Target, an S-protein homolog from *Quercus lobata*: MNAEADEFEVHNLATRTSKINVTCANSFTDFPSFFIGYAEKHVFEIENANANINCFFRWTGVIHKFQIYDVERDQCVTCIWNLKANGPCFQDQLRGGEKCYDWYS

Starting binder, an 81-residue minibinder: NSNLSYTVNISIPDPELAEKIVKFLKRFLKYIDEDIKDDQLKSAAESMTKDIAEQHYGNKLKFDVDVERDGDKVTVTVVQR

Here is the predicted structure of the unmutated complex.
């Protein structure tokens, strides 16, 4: 079972009035910062899916943190996240529907 | 006002780790707007620095993060304890 991620889709369903800035980091990969307008998505690829990825999600007056990829938690080749005001929701391609999480901060 | 300029100062003995943290901070700070408070910025920088360091070494490390504002210049300093 080697469902290693190689692509992420991130959707802004959290705020209609501002863009979400996404800034991710880990010790292995350089991640460009990007903005997502409401109901838009941003797609990025990774080459090394053996490490967790932490991101900040920021819009007007808000900084949220979430681990967008957890090597034990997530089983996806294309990992799809719907960002909502109360937390990010993972699109479950195997069973359908969403699995929603609280922001870490 | 989006006229803020940022400086990052790093005091971390391992140059590879220092480089990773500088790269993150420069990307993170590039688009921070004026309605983000200094304590939010300090907490965010500290939290991600700890995450990157833990992945790099496999151990928890401690950092002091300071944010200093002088007009439109913001200086973020990260020191490993």
């Amino acid at each position: 079972m080697n469902a290693e991620a190689d692509e992420f889709e991130v959707h802004n369903l959290a705020t209609r009035t501002s863009k979400i800035n996404v800034t991710c980091a880990n010790s292995f990969t350089d991640f460009p910062s990007f903005f997502i307008g409401y109901a838009e998505k941003h797609v990025f690829e990774i080459e090394n899916a053996n490490a967790n990825i932490n991101c900040f999600f920021r819009w007007t007056g808000v900084i949220h943190k979430f681990q967008i990829y957890d090597v034990e938690r997530d089983q996806c080749v294309t990992c799809i996240w719907n960002l909502k005001a109360n937390g990010p929701c993972f699109q479950d391609q195997l069973r359908g529907g969403e699995k929603c999480y609280d922001w870490y901060s | 006002n989006s006229n803020l300029s940022y400086t990052v100062n790093i005091s971390i003995p391992d140059p590879e780790l220092a480089e990773k943290i500088v790269k993150f901070l420069k990307r993170f700070l590039k688009y921070i707007d004026e309605d983000i408070k200094d304590d939010q910025l300090k907490s965010a920088a500290e939290s991600m620095t700890k995450d990157i360091a833990e992945q790099h070494y496999g151990n928890k490390l401690k950092f002091d993060v300071d944010v200093e504002r002088d007009g439109d210049k913001v200086t973020v300093t990260v020191v490993q304890r």

The site on the target is a strand surface edged by loops. Target Ala25, Phe56 and Ile63 offer greasy surface, target Arg58 and Lys65 are positive, target Asp30 is negative, and the loop around target Ser27 exposes backbone that can hydrogen-bond. The binder covers this site with helix 1, helix 2 and the loop between them.

Structures and outcomes alike are computed, not measured: a variant rises or falls by how a structure-prediction model rates its interface. Each variant is compared with the current lead, the best design so far.

## Variant 1: positions 36, 40 and 62

Q: The mutations are Ile36→Asp + Gln40→Glu + Lys62→Ser. In the connecting loop, Ile36 packs against target Arg58, Gly61 and Ile63. Gln40, on helix 2, only grazes target Gly61 and Ile63, and Lys62 has no steady contact. Does the trio help?

A: It is computed to be favorable, and all three mutations enter the current lead. Asp36 and Glu40 each touch target Ile63 lightly, while Ser62 touches nothing steadily. Elsewhere, Lys20 gains a hydrogen bond to target Ser27, and Phe28 packs against target Arg58. A likely reason is that added negative charge suits a region containing target Arg58 and Lys65.

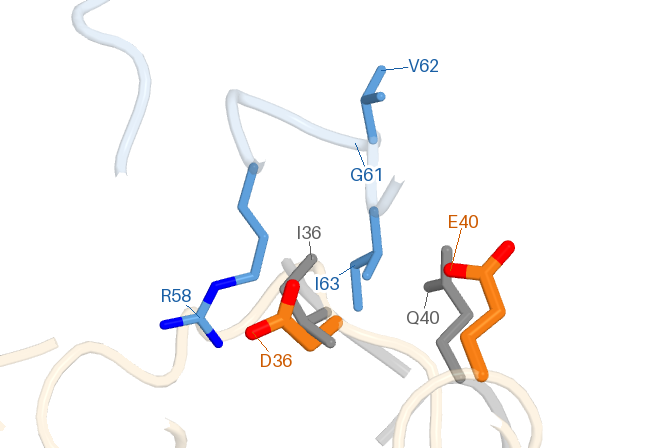
Close-up of Ile36→Asp and Gln40→Glu with target Arg58, Gly61, Val62 and Ile63; old side chains are gray, new ones orange and target residues blue. Only one of the repeated predictions is pictured each time, with dashes for its possible hydrogen bonds; a bond that most other predictions lack is treated as absent in the text.

## Variant 2: positions 27, 30, 44 and 56

Q: Now take Arg27→Asn + Lys30→Gln + Ala44→Val + His56→Lys. On helix 1, Arg27 packs against target Phe31 and hydrogen-bonds to its backbone, while Lys30 has no steady contact. On helix 2, Ala44 packs against target Phe56 and His56 grazes target Ser27. What happens to the interface?

A: The modelled interaction gets stronger, and the four mutations are carried forward. Asn27 keeps the hydrogen bond to the backbone of target Phe31, Gln30 brushes target Ser33, Val44 still meets target Phe56, and Lys56 has no steady contact. Lys20 gives up its hydrogen bonds at target Ser27 but gains a salt bridge with target Asp30. That pairing of opposite charges may contribute to the gain.

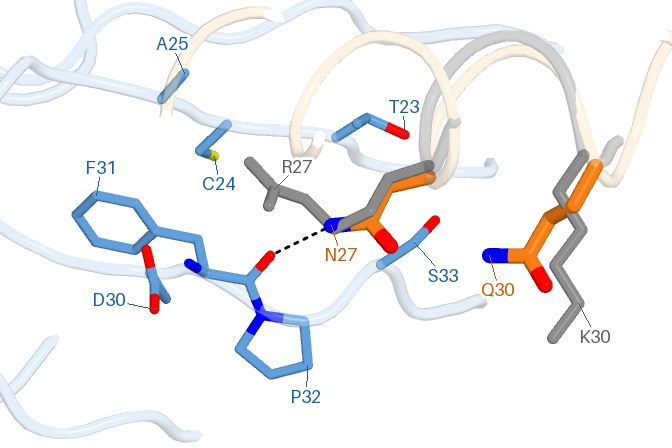
Close-up of Arg27→Asn and Lys30→Gln with target Thr23, Cys24, Ala25, Asp30, Phe31, Pro32 and Ser33.

## Variant 3: positions 17, 21 and 31

Q: Leu17→Ile + Ile21→Leu + Tyr31→Phe changes two helix 1 residues without steady target contacts and one loop residue, Tyr31, which packs against target Phe35. Do such close substitutions matter?

A: This variant underperforms in silico, so the current lead stays. Phe31 still packs against target Phe35, and positions 17 and 21 still touch nothing steadily. The contacts do not explain the loss.

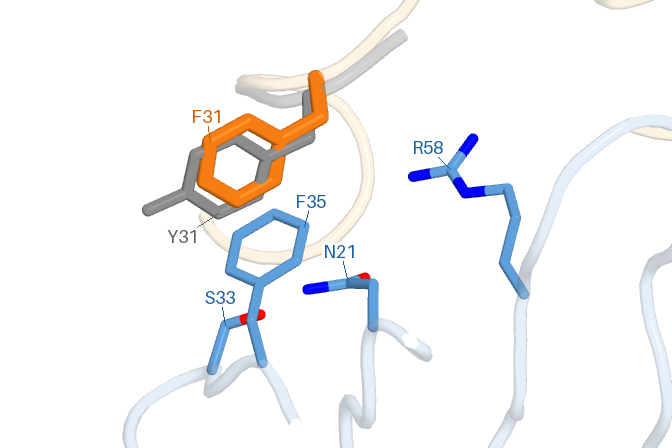
Close-up of Tyr31→Phe with target Asn21, Ser33, Phe35 and Arg58.

## Variant 4: positions 18, 20 and 56

Q: Consider Ala18→Gln + Lys20→Gln + Lys56→Tyr. Lys20, on helix 1, packs against target Ser27 and Phe28 and forms a salt bridge with target Asp30. Ala18 and Lys56 have no steady contacts. Can new contacts from Tyr56 offset the change at position 20?

A: The calculation strongly disfavors the variant, and it is dropped. Tyr56 does pack against target Ser27 and hydrogen-bond to its backbone, but Gln20 keeps only target Ser27, and Gln18 adds nothing steady. Lys23 also loses its salt bridge with target Asp30. Neutral Gln20 cannot replace a charge pair, which may be part of the cost.

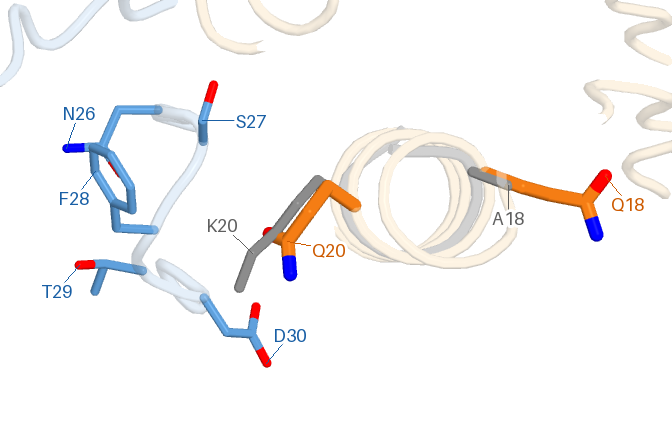
Close-up of Lys20→Gln and Ala18→Gln with target Asn26, Ser27, Phe28, Thr29 and Asp30.

## Variant 5: positions 5, 27 and 55

Q: The set is Ser5→Thr + Asn27→Leu + Gln55→Glu. Ser5, on strand 1, lacks steady contact. Asn27 hydrogen-bonds to the backbone of target Phe31. Gln55, on helix 2, packs against target Asn26 and hydrogen-bonds to target Ser27 and to the backbone of target Ser27 and Asn52. Is this an improvement?

A: It is predicted to be deleterious, and the current lead is unchanged. Leu27 packs against target Ser33 but loses the hydrogen bond, as expected for a side chain with no polar group. Glu55 keeps its bonds at target Ser27 but not the one at target Asn52. Thr5 remains without steady contact.

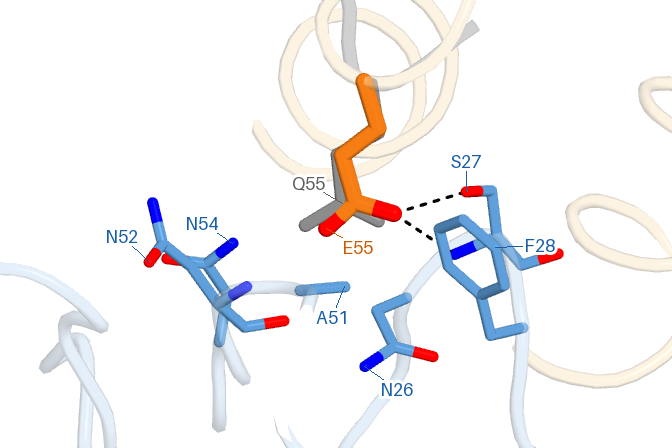
Close-up of Gln55→Glu with target Asn26, Ser27, Phe28, Ala51, Asn52 and Asn54.

## Variant 6: positions 37 and 44

Q: Lys37→Trp + Val44→Ala alters a loop residue with no steady target contact and returns position 44, which packs against target Phe56, to its starting residue. Which way does the prediction move?

A: The variant outperforms the current lead in silico and replaces it, carrying both mutations forward. Trp37 still has no steady contact, and Ala44 still packs against target Phe56. Glu40 now packs against target Ile63, Gln55 against target Phe28, and the backbone of Lys56 hydrogen-bonds to target Ser27. However, Asp36 loses a salt bridge with target Arg58. With gains and losses mixed, the contacts do not single out a cause.

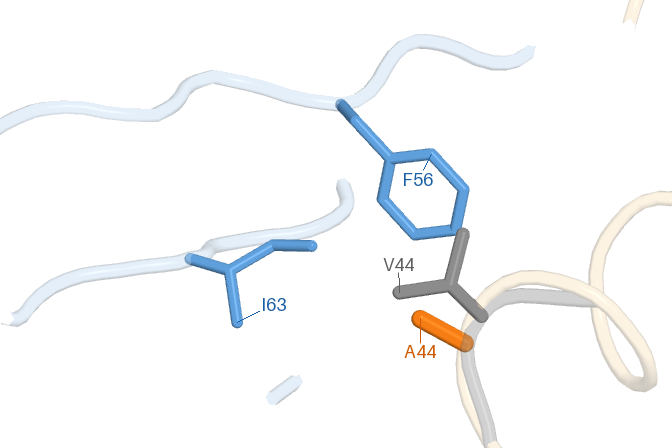
Close-up of Val44→Ala with target Phe56 and Ile63.

## Variant 7: positions 40, 41 and 48

Q: Three helix 2 residues change in Glu40→Gln + Leu41→Met + Met48→Phe. Glu40 packs against target Ile63, Leu41 grazes target Arg58 and Ile63, and Met48 packs against target Ala25, Asn54, Cys55 and Phe56. Does an aromatic ring serve better here?

A: The modelled interaction gets much weaker, and the mutations are not kept. Yet Gln40 holds target Ile63, Met41 packs more firmly than Leu41 did, and Phe48 keeps every old contact and adds target Lys65. The losses lie elsewhere, including Gln55's hydrogen bond to target Ser27. Phe is stiffer than Met and may fit less easily, though the contacts do not prove it.

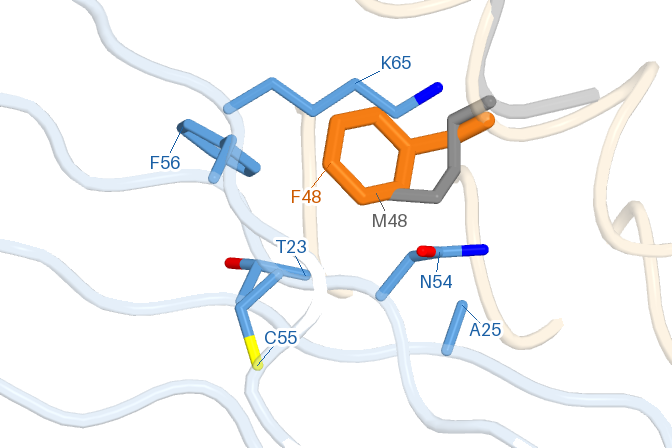
Close-up of Met48→Phe with target Thr23, Ala25, Asn54, Cys55, Phe56 and Lys65.

## Variant 8: positions 47 and 51

Q: Next comes Ser47→Asn + Asp51→Ser, both on helix 2. Ser47 hydrogen-bonds to target Lys65. Asp51 hydrogen-bonds to target Asn54 and forms a salt bridge with target Lys65. Can the pair hold these polar contacts?

A: Only partly, and the variant is computed to be unfavorable; the current lead stands. Asn47 keeps its hydrogen bond and packs against target Lys65. Ser51 hydrogen-bonds to target Lys65 but loses target Asn54. Ser has no negative charge to pair with the lysine, a probable weakness.

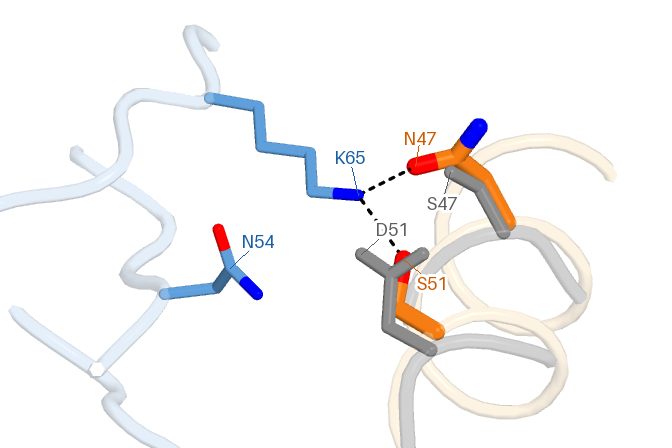
Close-up of Asp51→Ser and Ser47→Asn with target Asn54 and Lys65.

## Variant 9: positions 30, 40 and 56

Q: Gln30→Lys + Glu40→Gln + Lys56→His restores three starting residues. Gln30 grazes target Ser33, Glu40 packs against target Ile63, and Lys56 packs against target Ser27 while its backbone hydrogen-bonds there. Does going back cost anything?

A: Yes, heavily: the trio is predicted to be strongly deleterious and is rejected. Lys30 has no steady contact, Gln40 still packs against target Ile63, and His56 merely grazes target Ser27. Lys20 also loses its salt bridge with target Asp30. That lost charge pair may contribute, but the three mutations cannot be separated.

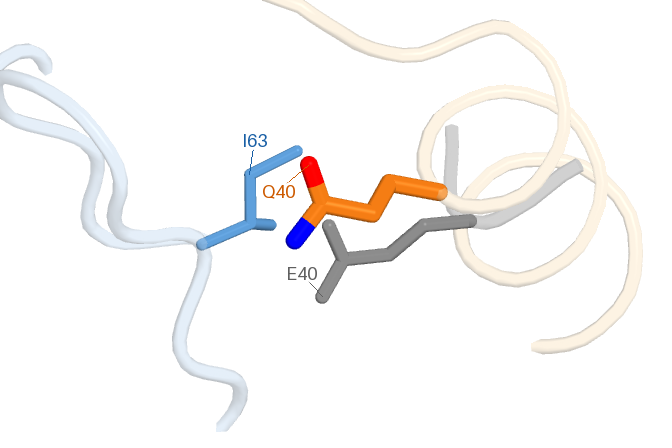
Close-up of Glu40→Gln with target Ile63.

## Variant 10: positions 20, 23, 30 and 51

Q: In Lys20→Phe + Lys23→Glu + Gln30→Thr + Asp51→Tyr, two lysines that form salt bridges with target Asp30 are replaced. Gln30 grazes target Ser33, and Asp51 binds target Asn54 and Lys65. Are larger aromatic surfaces a fair exchange?

A: The calculation disfavors the exchange, and the current lead remains. Phe20 packs against target Ser27, Phe28 and Thr29. Tyr51 packs against target Asn26 and Asn54 and hydrogen-bonds to target Gln67, while Thr30 has no steady contact. Glu23 sits near target Asp30, where like charges should repel, a plausible part of the loss.

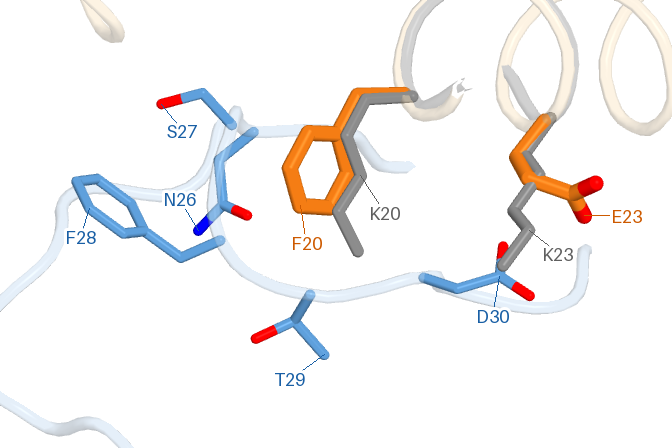
Close-up of Lys20→Phe and Lys23→Glu with target Asn26, Ser27, Phe28, Thr29 and Asp30.

## Variant 11: positions 30, 44 and 51

Q: Gln30→Asn + Ala44→Leu + Asp51→Glu keeps the charge at position 51, where Asp51 meets target Asn54 and Lys65. Gln30 grazes target Ser33, and Ala44 packs against target Phe56. Is this better than the current lead?

A: No, it underperforms in silico and is set aside. Glu51 retains both the hydrogen bond and the salt bridge, and Leu44 reaches target Ile63 as well as Phe56. Asn30 loses its light touch, and Glu40 no longer packs against target Ile63. These small shifts do not clearly explain the result.

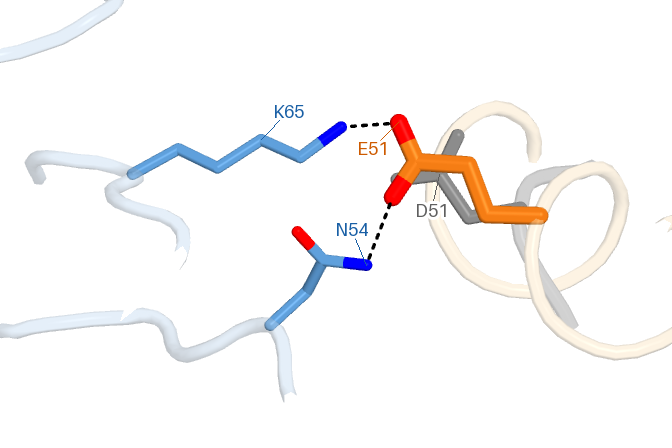
Close-up of Asp51→Glu with target Asn54 and Lys65.

## Variant 12: positions 23, 43 and 44

Q: Lys23→Ala + Ser43→Glu + Ala44→Ile removes a lysine that packs against and forms a salt bridge with target Asp30. Ser43 has no steady contact, and Ala44 packs against target Phe56. Where does the balance fall?

A: The variant is predicted to be neutral, so the current lead is retained. Ala23 grazes target Asp30, Glu43 touches nothing steadily, and Ile44 packs against target Phe56 and Ile63. Lys20 loses its salt bridge too, while Asn27 gains a hydrogen bond to target Asp30. Added greasy contact may offset the lost charge pairing.

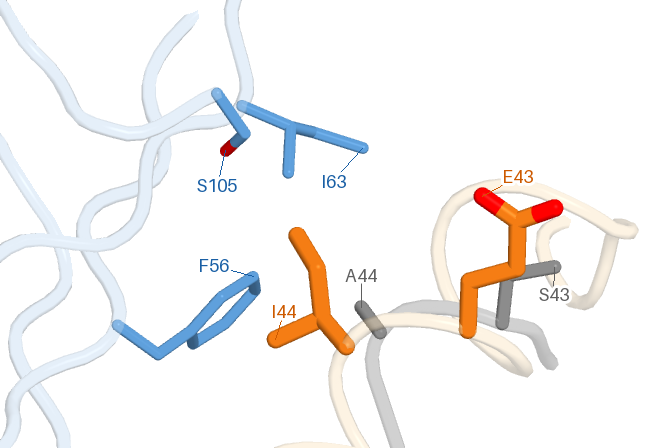
Close-up of Ala44→Ile and Ser43→Glu with target Phe56, Ile63 and Ser105.

## Variant 13: positions 40 and 48

Q: Glu40→Gln + Met48→Gln returns to two helix 2 positions. Glu40 packs against target Ile63, and Met48 against target Ala25, Asn54, Cys55 and Phe56. Would a polar side chain at 48 do well?

A: The pair is computed to be highly unfavorable and is not adopted. Gln48 gains hydrogen bonds to target Lys65 and to the backbone of target Asn54, but loses target Cys55. Gln40 keeps target Ile63. Placing a polar side chain against greasy surface probably costs more than the new bonds return.

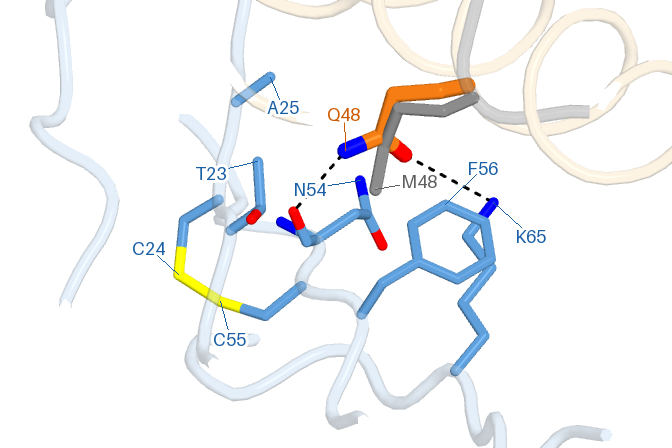
Close-up of Met48→Gln with target Thr23, Cys24, Ala25, Asn54, Cys55, Phe56 and Lys65.

## Variant 14: positions 28, 47, 51 and 55

Q: What follows from Phe28→Ile + Ser47→Lys + Asp51→Trp + Gln55→Ala? Phe28 packs against target Phe56 and Ile63, Ser47 and Asp51 engage target Lys65, Asp51 also bonds to target Asn54, and Gln55 holds target Asn26, Ser27, Phe28 and Asn52.

A: The modelled interaction gets far weaker, and the current lead survives. The model does not settle on a placement for the binder, so new contacts cannot be read. Lys47 would bring positive charge toward target Lys65 just as Asp51's negative charge disappears, a likely handicap among several.

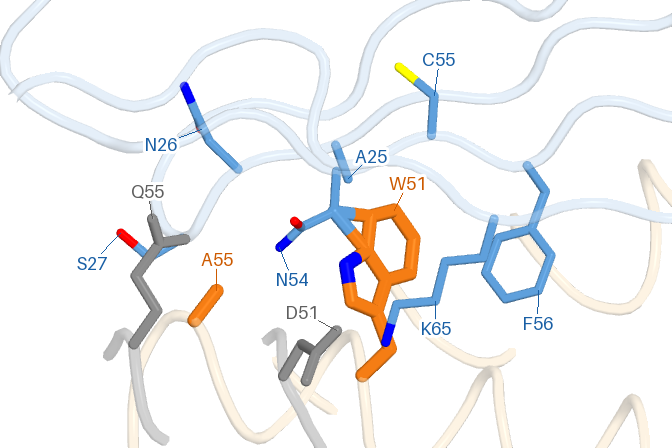
Close-up of Asp51→Trp and Gln55→Ala with target Ala25, Asn26, Ser27, Asn54, Cys55, Phe56 and Lys65.

## Variant 15: positions 24, 32 and 51

Q: Phe24→Asp + Ile32→Phe + Asp51→Glu includes a helix 1 aromatic, Phe24, that packs against target Thr23, Ala25 and Phe56. Ile32 packs against target Arg58, and Asp51 binds target Asn54 and Lys65. Can the interface absorb this?

A: The calculation disfavors it by a wide margin, and nothing is carried forward. Again the predicted placement is too uncertain to assign contacts. A charged Asp24 is poorly suited to the greasy surface that Phe24 covers, which is a reasonable suspect.

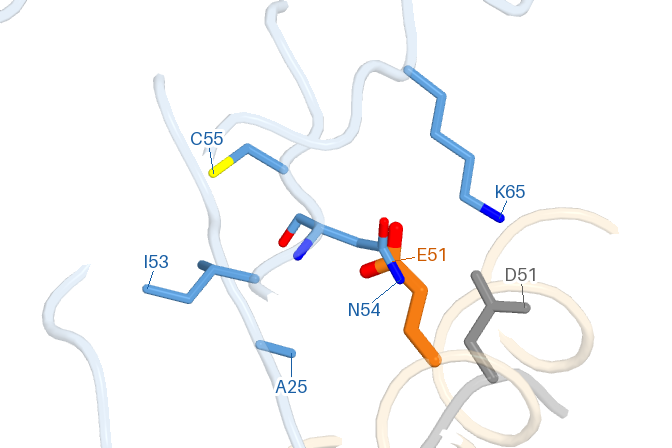
Close-up of Asp51→Glu, laid onto the earlier design's pose, with target Ala25, Ile53, Asn54, Cys55 and Lys65.

## Variant 16: positions 51 and 52

Q: Asp51→Tyr + Ile52→Thr changes neighbors on helix 2. Asp51 binds target Asn54 and Lys65. Ile52 packs against target Ala25 and Asn26, and its backbone hydrogen-bonds to target Ser27. What is the prediction?

A: The pair is predicted to be severely deleterious, leaving the current lead in place. No reliable placement emerges, so its contacts remain unknown. Tyr51 lacks the charge that pairs with target Lys65, and Thr52 is smaller and more polar than Ile52; either could contribute.

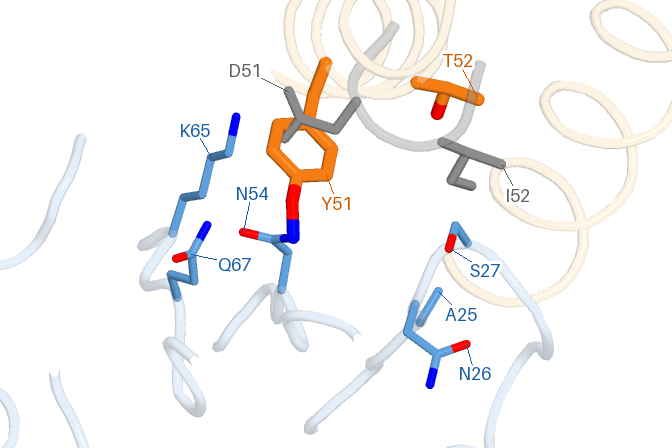
Close-up of Asp51→Tyr and Ile52→Thr with target Ala25, Asn26, Ser27, Asn54, Lys65 and Gln67.

## The design that remains

Variant 6 is the overall best, and is predicted to be far better than the start: NSNLSYTVNISIPDPELAEKIVKFLKNFLQYIDEDDWDDELKSAAESMTKDIAEQKYGNKLSFDVDVERDGDKVTVTVVQR

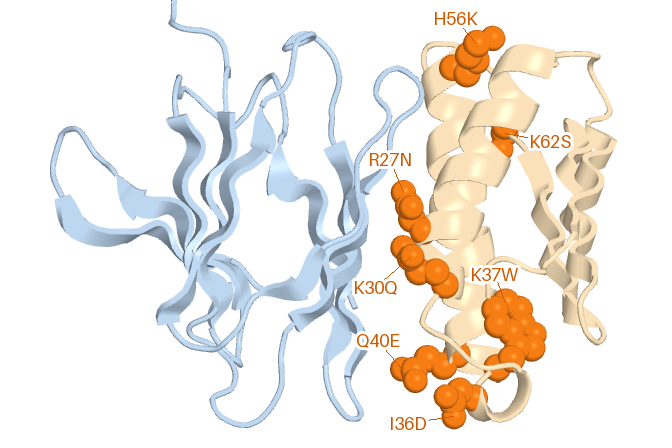
The whole final complex, with the target pale blue, the binder pale orange and side chains that differ from the start shown as orange spheres.

## What this target wants from a binder

The predictions favor a greasy center with charged and polar edges. Phe24, Phe28, Met48 and Ile52 cover the center around target Ala25 and Phe56. Polar or smaller replacements there came with large predicted losses, though always alongside other mutations. Met48 also fared badly as Phe, so greasiness alone is not enough. Position 44 is more tolerant: Ala and Val both appear in improved variants, Ile in a neutral one and Leu in a worse one.

At the edges, Asp51 suits target Lys65 and Asn54, and no replacement tried there improved the prediction, not even Glu. Lys20 and Lys23 suit target Asp30; negative charge at 23 is best avoided, although Ala23 appeared in a neutral variant. Gln55 and Asn27 favor polar side chains that can reach target backbone. Glu40 is preferable to Gln in every set tried, but its companions always changed too. Tyr31, Gln30 and Lys56 are also best left alone, with reasons that remain unclear.